The target is thiamine-phosphate synthase from Bacillales.

Target sequence: MIKQNNIKQQLEIYLVMGSQNCKHDPVETLKKAIQGGVTFFQFREKGKGSRTGEGKIELGLQLKEVCHQHGVPFIVNDDLGLAIELDADGLHIGQEDGDMKKIKDSLKSHQLFGVSTHNVKEALEAHRIGVDYIGVGPMFNTATKDDIEEVRGPVVIKEIREQLPDIPLVGIGGIKHDNASQVIEAGADGVAVISDIAQADVPMKAAEQILKDVIY

Starting minibinder sequence: DREIRALARAAFQEVNAEKFELRDILRRLKRERKRLGSRGGRRAVRRLERAVLREFDELHQIQKELSEIIDA

Predicted structure:
Amino acid sequence: MIKQNNIKQQLEIYLVMGSQNCKHDPVETLKKAIQGGVTFFQFREKGKGSRTGEGKIELGLQLKEVCHQHGVPFIVNDDLGLAIELDADGLHIGQEDGDMKKIKDSLKSHQLFGVSTHNVKEALEAHRIGVDYIGVGPMFNTATKDDIEEVRGPVVIKEIREQLPDIPLVGIGGIKHDNASQVIEAGADGVAVISDIAQADVPMKAAEQILKDVIY
Amino acid sequence: DREIRALARAAFQEVNAEKFELRDILRRLKRERKRLGSRGGRRAVRRLERAVLREFDELHQIQKELSEIIDA
């Protein structure tokens, strides 16, 4: 029996990355990140410097194996075909990635489906379609002193929780070890991070810092 | 070897389940502490939070050791 019923617990620390995000080897980065507390993973291999074709498939299979050895769900970003080819545990899409209902209907019954949302309207639509979890963002702006002092994204989580108290939900966008607790306090089940872990000198330590902020 | 790694993978997942339960307890304790009006009540809840957090930290260290075996 797949443990899909505990997705809220598994969303706690959601790493999103591809090789193009990593300072070090992506396979070792993921191993160390999981060792540090990462509980959910999205393979997002695109843009400048990313692997393509067979190289992307091979990397995806390697990262999937690391995830599965530790009981971490392996999610593919955007690409339904890739999610099918890798036999991923699920797919995550944004608002611009196609017809949400049709994509959901193409997934196997045990595959997770996640959707990025930016407001209550989008969250309600995702819920009506029957997604397994939503991402809510951006939580924080690109780091500047003014943006750090003003936290507006977590308010959207509170608004969503007034309508959807139980939907599995992860905050995303600008989350670091020193602001993750605000996202949890607003009602998120977890936080999604990219560069704070993937580009860290020591990914395990970066993941542990996020974990401490989420737990504290 | 294969057998030890398989046991380590199973233990890793069991420890992970325990950590999630302790996190839920911590979050519930924090919510209750925020609702309490008395300083004595809040201090008592903080002591419980620290005890649960210490247990969480111990489980985390065990899980790191299991990960090293899995990845060996």
């Amino acid at each position: 029996m797949i443990k899909q019923n505990n997705i809220k617990q598994q969303l706690e620390i959601y790493l999103v990355m591809g090789s193009q995000n990593c300072k070090h080897d992506p396979v070792e980065t993921l191993k160390k990140a999981i060792q540090g507390g990462v509980t959910f993973f999205q393979f997002r291999e695109k843009g400048k410097g990313s692997r393509t074709g067979e190289g992307k498939i091979e990397l995806g299979l390697q990262l999937k194996e690391v995830c599965h050895q530790h009981g971490v769900p392996f999610i593919v970003n955007d690409d339904l075909g890739l999610a099918i080819e890798l036999d991923a545990d699920g797919l995550h899409i944004g608002q611009e990635d196609g017809d949400m209902k049709k994509i959901k209907d193409s997934l196997k019954s045990h595959q997770l489906f996640g959707v990025s949302t930016h407001n209550v309207k989008e969250a309600l639509e995702a819920h009506r379609i029957g997604v397994d979890y939503i991402g809510v963002g951006p939580m924080f702006n690109t780091a500047t002193k003014d943006d750090i002092e003003e936290v507006r994204g977590p308010v959207v989580i509170k608004e969503i929780r007034e309508q959807l108290p139980d939907i599995p939900l992860v905050g995303i966008g600008g989350i670091k070890h020193d602001n993750a607790s605000q996202v949890i306090e607003a009602g998120a089940d977890g936080v999604a991070v990219i560069s704070d872990i993937a580009q860290a000198d020591v990914p395990m330590k970066a993941a542990e810092q996020i974990l401490k902020d989420v737990i504290y | 070897d294969r057998e030890i790694r398989a046991l380590a993978r199973a233990a890793f997942q069991e420890v992970n389940a325990e950590k999630f339960e302790l996190r839920d307890i911590l979050r519930r304790l924090k919510r209750e502490r925020k609702r309490l009006g008395s300083r004595g009540g809040r201090r008592a809840v903080r002591r419980l939070e620290r005890a649960v957090l210490r247990e969480f930290d111990e489980l985390h260290q065990i899980q790191k050791e299991l990960s090293e075996i899995i990845d060996a």

All structures and outcomes here are computed predictions, and none has been checked by experiment.

## Variant 1: E32L/H60Y

Problem: Could E32L/H60Y, one mutation in each binder helix, weaken the interaction with the target?

Solution: Yes, it is predicted to weaken it greatly, so the starting design remains the parent sequence. Position 32 makes no lasting contact either way. Tyr60 keeps the hydrogen bond that His60 makes to target Glu208 and reaches target Gln35, but leaves target Leu211. The larger ring may fit poorly, although this pair cannot isolate its effect.

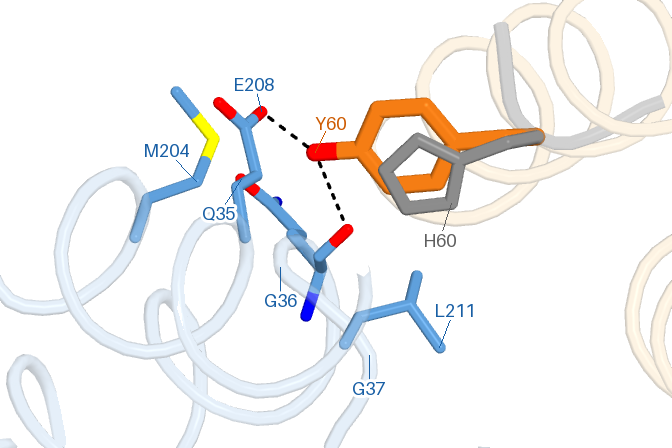
H60Y, with the old side chain in gray, the new one in orange, and target residues including Gln35, Glu208 and Leu211 in blue. Only one of the repeated predictions is pictured each time, with dashes for its possible hydrogen bonds; the discussion ignores those that don't recur across predictions.

## Variant 2: E68D

Problem: What happens to binding if we go with E68D in helix 2?

Solution: Predicted binding improves. Binder Glu68 only grazes target Gln35, whereas Asp68 hydrogen-bonds to it. The charge is unchanged, so the shorter side chain probably places its carboxylate better for the glutamine amide. E68D joins the parent sequence.

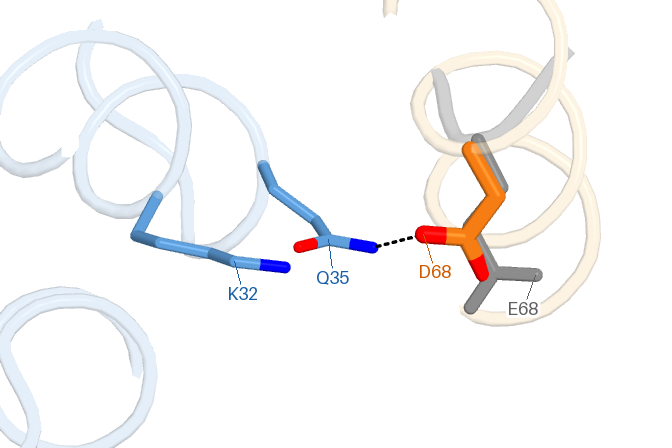
E68D beside target Lys32 and Gln35.

## Variant 3: H60Q

Problem: Is H60Q, in helix 2, an upgrade?

Solution: No, it is a large predicted downgrade and is dropped. Binder His60 nestles against target Gly36, Glu208 and Leu211 and hydrogen-bonds to Glu208. Gln60 replaces all this with a hydrogen bond to the Gly36 backbone, suggesting that a flexible amide cannot fill the site as the ring does.

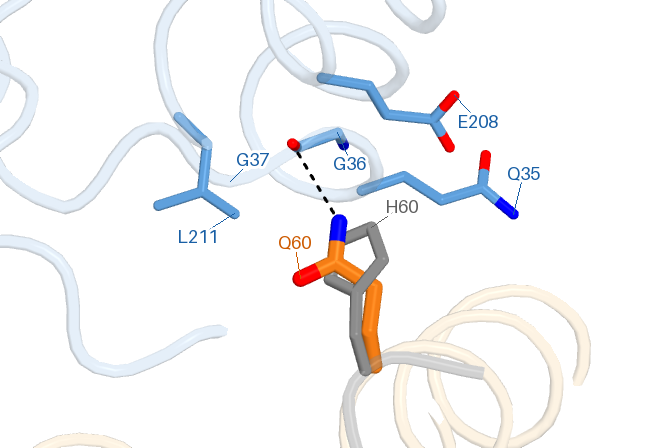
H60Q with target Gly36, Glu208 and Leu211.

## Variant 4: S67L

Problem: Should we expect S67L in helix 2 to leave binding intact, or change it?

Solution: Expect a change much for the worse, so the binder keeps Ser67. Serine rests against target Gln35, and leucine adds contact with target His70. Elsewhere, however, binder Phe12 leaves target Ile34, binder Gln13 leaves target Gly71, and the backbone of binder Lys64 loses its hydrogen bond to Gln35. The added bulk may shift how the binder sits.

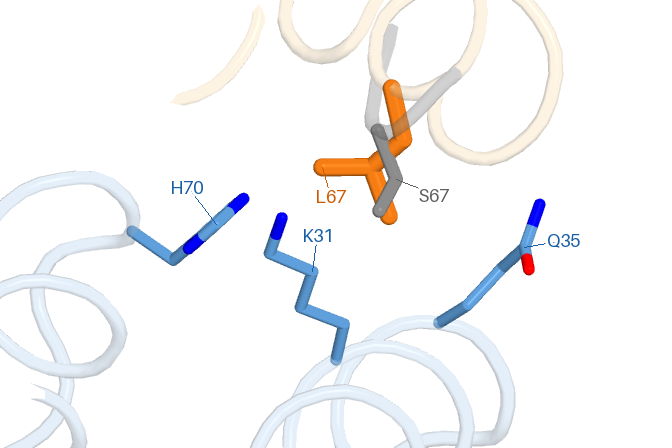
S67L with target Lys31, Gln35 and His70.

## Variant 5: H60N

Problem: Could H60N weaken the interaction with the target?

Solution: Yes, the modelled interaction is far weaker, and the mutation is discarded. Asparagine may be too short to span target Gly36, Glu208 and Leu211 as histidine does. This variant cannot be placed reliably on the target, though, so there are no new contacts to test that idea.

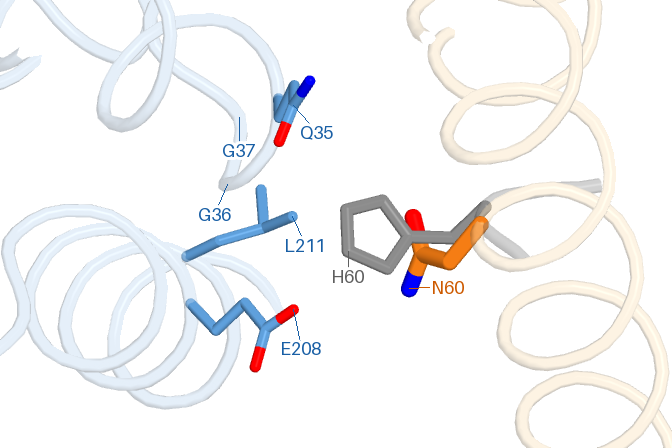
H60N with target Gly36, Glu208 and Leu211.

## Variant 6: K64A

Problem: What happens to binding with K64A in helix 2?

Solution: Predicted binding gets weaker, so binder Lys64 stays. Alanine preserves the backbone hydrogen bond and packing with target Gln35, but gives up contact with target Met204 and the salt bridge to target Glu208. Lysine's long hydrocarbon stem and charged tip both seem useful here, and a methyl group replaces neither.

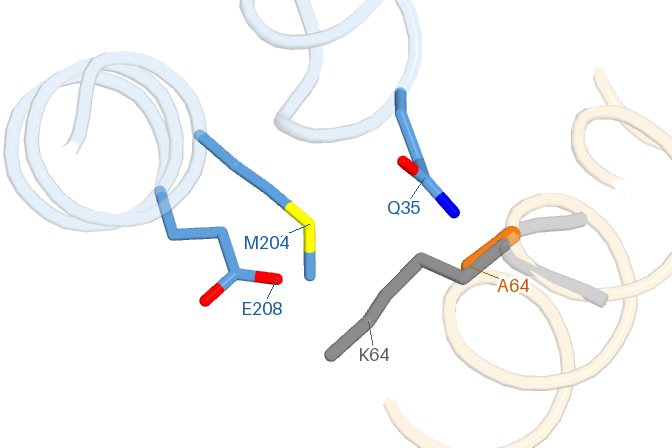
K64A with target Gln35, Met204 and Glu208.

## Variant 7: K30Y

Problem: Is K30Y, in helix 1, an upgrade?

Solution: No, the prediction is more of a sidegrade, and it is not kept. Binder Lys30 hydrogen-bonds to the backbone of target Ile215 and Tyr216, while Tyr30 merely brushes target Glu185. A new hydrogen bond from binder Arg27 to the backbone of target Val214 may offset the loss.

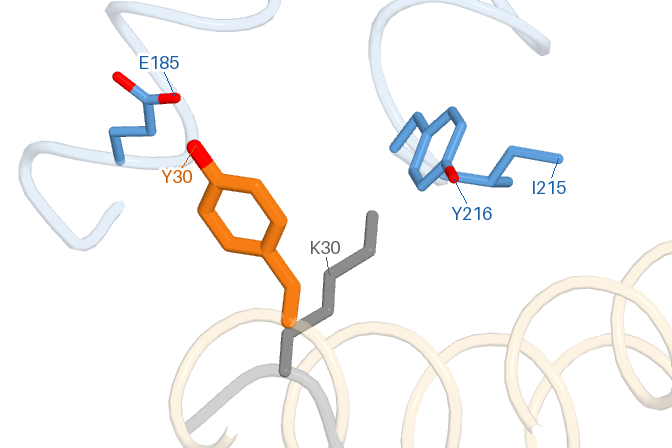
K30Y with target Glu185, Ile215 and Tyr216.

## Variant 8: R23T

Problem: Should we expect R23T in helix 1 to leave binding intact, or change it?

Solution: Expect a change for the better. Thr23 trades arginine's salt bridge with target Glu12 for a hydrogen bond and still lies against target Ile215. Further along the binder, Arg27 gains a hydrogen bond to the backbone of target Val214, Lys30 meets target Tyr216, and Lys34 forms a salt bridge with target Glu185. The smaller side chain may let this helix settle more snugly. R23T joins the parent sequence.

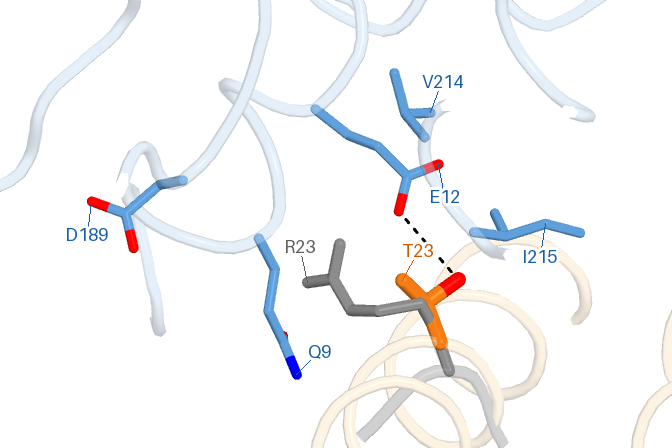
R23T with target Glu12, Val214 and Ile215.

## Variant 9: A17Q

Problem: Could A17Q in helix 1 weaken the interaction?

Solution: Unlikely; it is predicted to stay similar. Binder Ala17 has no persistent partner, and the longer glutamine only skims target Asn6 and Gln9. The position appears too peripheral to matter much, and the parent sequence is unchanged.

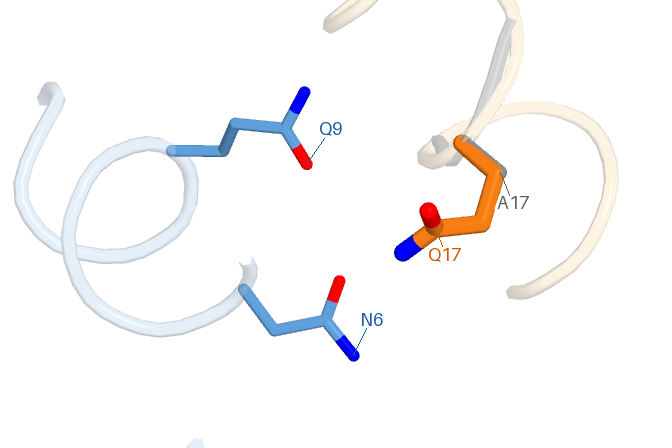
A17Q near target Asn6 and Gln9.

## Variant 10: F20S/K30M

Problem: What happens to binding if we go with F20S/K30M, both in helix 1?

Solution: Computed binding gets weaker, and neither mutation is kept. Binder Phe20 spreads across target Gln9, Gln10, Glu12 and Thr39, but serine reaches only Gln9. Uncharged Met30 cannot keep the salt bridge that Lys30 now makes with target Glu185, and binder Lys34 loses its own bridge there too. Either mutation could be responsible.

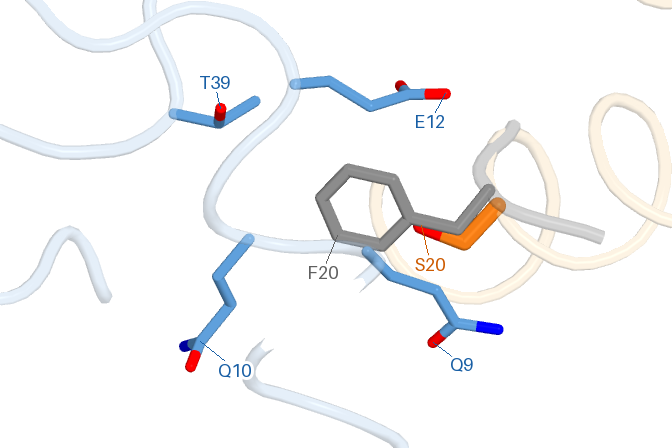
F20S with target Gln9, Gln10, Glu12 and Thr39.

## Variant 11: K19M

Problem: Is K19M, in helix 1, an upgrade?

Solution: No, it is a predicted downgrade and is set aside. Binder Lys19 scarcely reaches target Leu211 and methionine finds no steady partner, so local contacts do not explain the result. The cause may be indirect: amid gains and losses elsewhere, binder His60 loses its hydrogen bond to target Glu208.

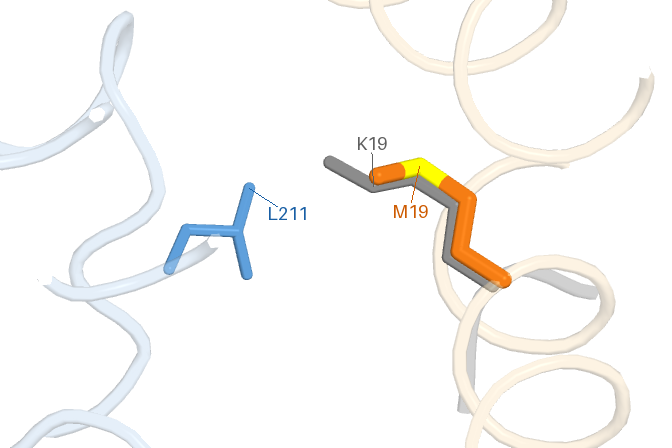
K19M near target Leu211.

## Variant 12: F20S

Problem: Should we expect F20S alone to leave binding intact, or change it?

Solution: Expect a change for the worse, even with binder Lys30 in place. Serine again loses target Gln10, Glu12 and Thr39. Binder Arg27 leaves target Ile184 and Val214 for a salt bridge with Glu12, and binder Lys34 parts from target Glu185. The broad ring of Phe20 probably helps seat the whole helix, and it stays.

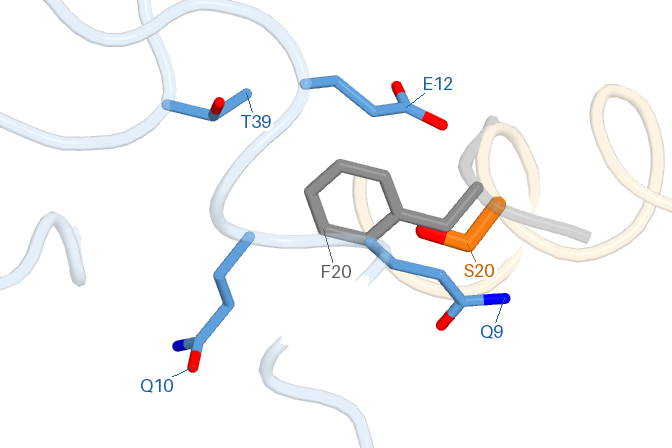
F20S with target Gln9, Gln10, Glu12 and Thr39.

## Variant 13: H60D

Problem: Could H60D weaken the interaction with the target?

Solution: Yes, it is predicted to weaken it severely, so binder His60 remains. Aspartate removes the ring and would put a negative charge near target Glu208, histidine's hydrogen-bond partner. No dependable binding geometry emerges to confirm this, and since neutral asparagine also fares very badly, repulsion is unlikely to be the whole explanation.

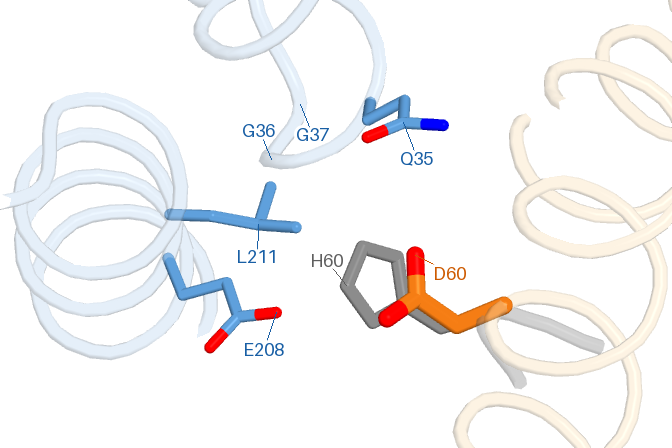
H60D with target Gly36, Glu208 and Leu211.

## Variant 14: F56H/D71L

Problem: What happens to binding with F56H/D71L, both in helix 2?

Solution: Modelled binding improves, and both mutations enter the parent sequence. His56 lies against target Leu211 and Ile215, as phenylalanine does. Leu71 stays on target Lys31 and swaps aspartate's hydrogen bond to target His70 for packing against that residue.

Some contacts lapse elsewhere, but binder Gln13 hydrogen-bonds to the His70 backbone, binder Arg33 hydrogen-bonds to target Tyr216, and binder Leu53 meets target Ile215. Leucine's nonpolar surface may suit the lysine stem and histidine ring, although neither mutation can be credited alone.

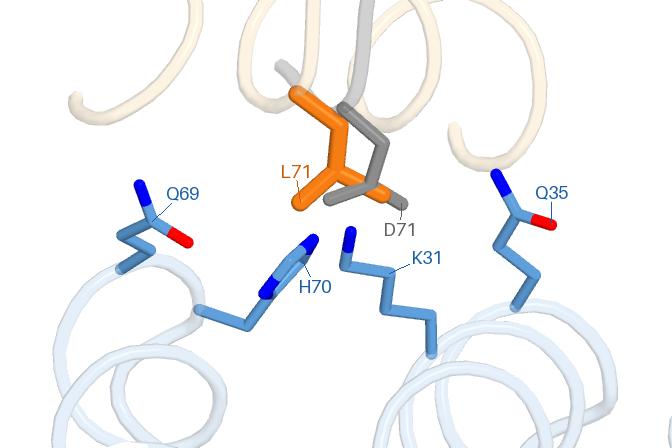
D71L with target Lys31, Gln35, Gln69 and His70.

## Variant 15: R9L/N16I

Problem: Is R9L/N16I, in helix 1, an upgrade?

Solution: No, it is a predicted downgrade and is not adopted. Binder Arg9 only brushes target Gln69, while Leu9 rests on target His70; position 16 has no stable contact before or after. Despite new polar contacts from binder Arg27 and Gln63, Thr23 loses its hydrogen bond to target Glu12 and binder Lys64 leaves target Gln35. These losses may outweigh the gains, but the mutations' effects cannot be separated.

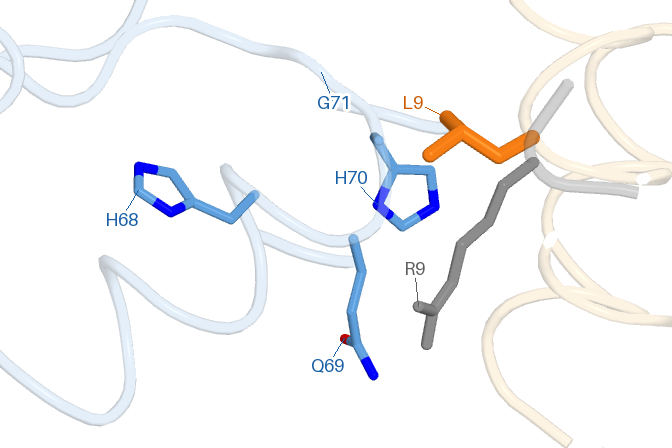
R9L with target Gln69, His70 and Gly71.

## What this target wants

The best design carries R23T/F56H/E68D/D71L. It is predicted to bind far better than the start, and its interface is modelled with confidence.

Final sequence: DREIRALARAAFQEVNAEKFELTDILRRLKRERKRLGSRGGRRAVRRLERAVLREHDELHQIQKELSDIILA

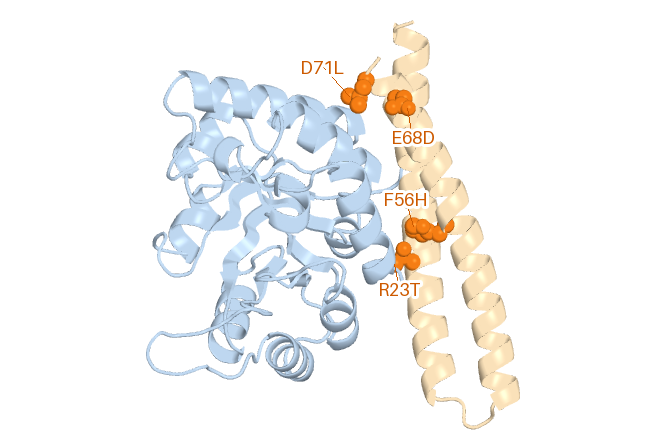
The final complex, with the target in pale blue, the binder in pale orange, and side chains that differ from the start as orange spheres.

On helix 2, the predictions most strongly favor His60, whose compact polar ring fits against target Gly36 and Leu211 while hydrogen-bonding to target Glu208. They also favor a long, positive Lys64 for that same glutamate, with a small Ser67 and a short, acidic Asp68 at target Gln35. Binder His56 and Leu71 are supported only as a pair.

On helix 1, they favor the aromatic Phe20 across target Gln9, Glu12 and Thr39, and the small, polar Thr23 between target Glu12 and Ile215. Binder positions 17 and 30 appear more tolerant, accepting glutamine and tyrosine respectively.

The predictions argue against an amide or acid at binder position 60, trimming position 20 to serine or 64 to alanine, and adding nonpolar residues through S67L, K19M or R9L/N16I. A new local contact can come with losses elsewhere, so judge each mutation by how both helices sit on the target.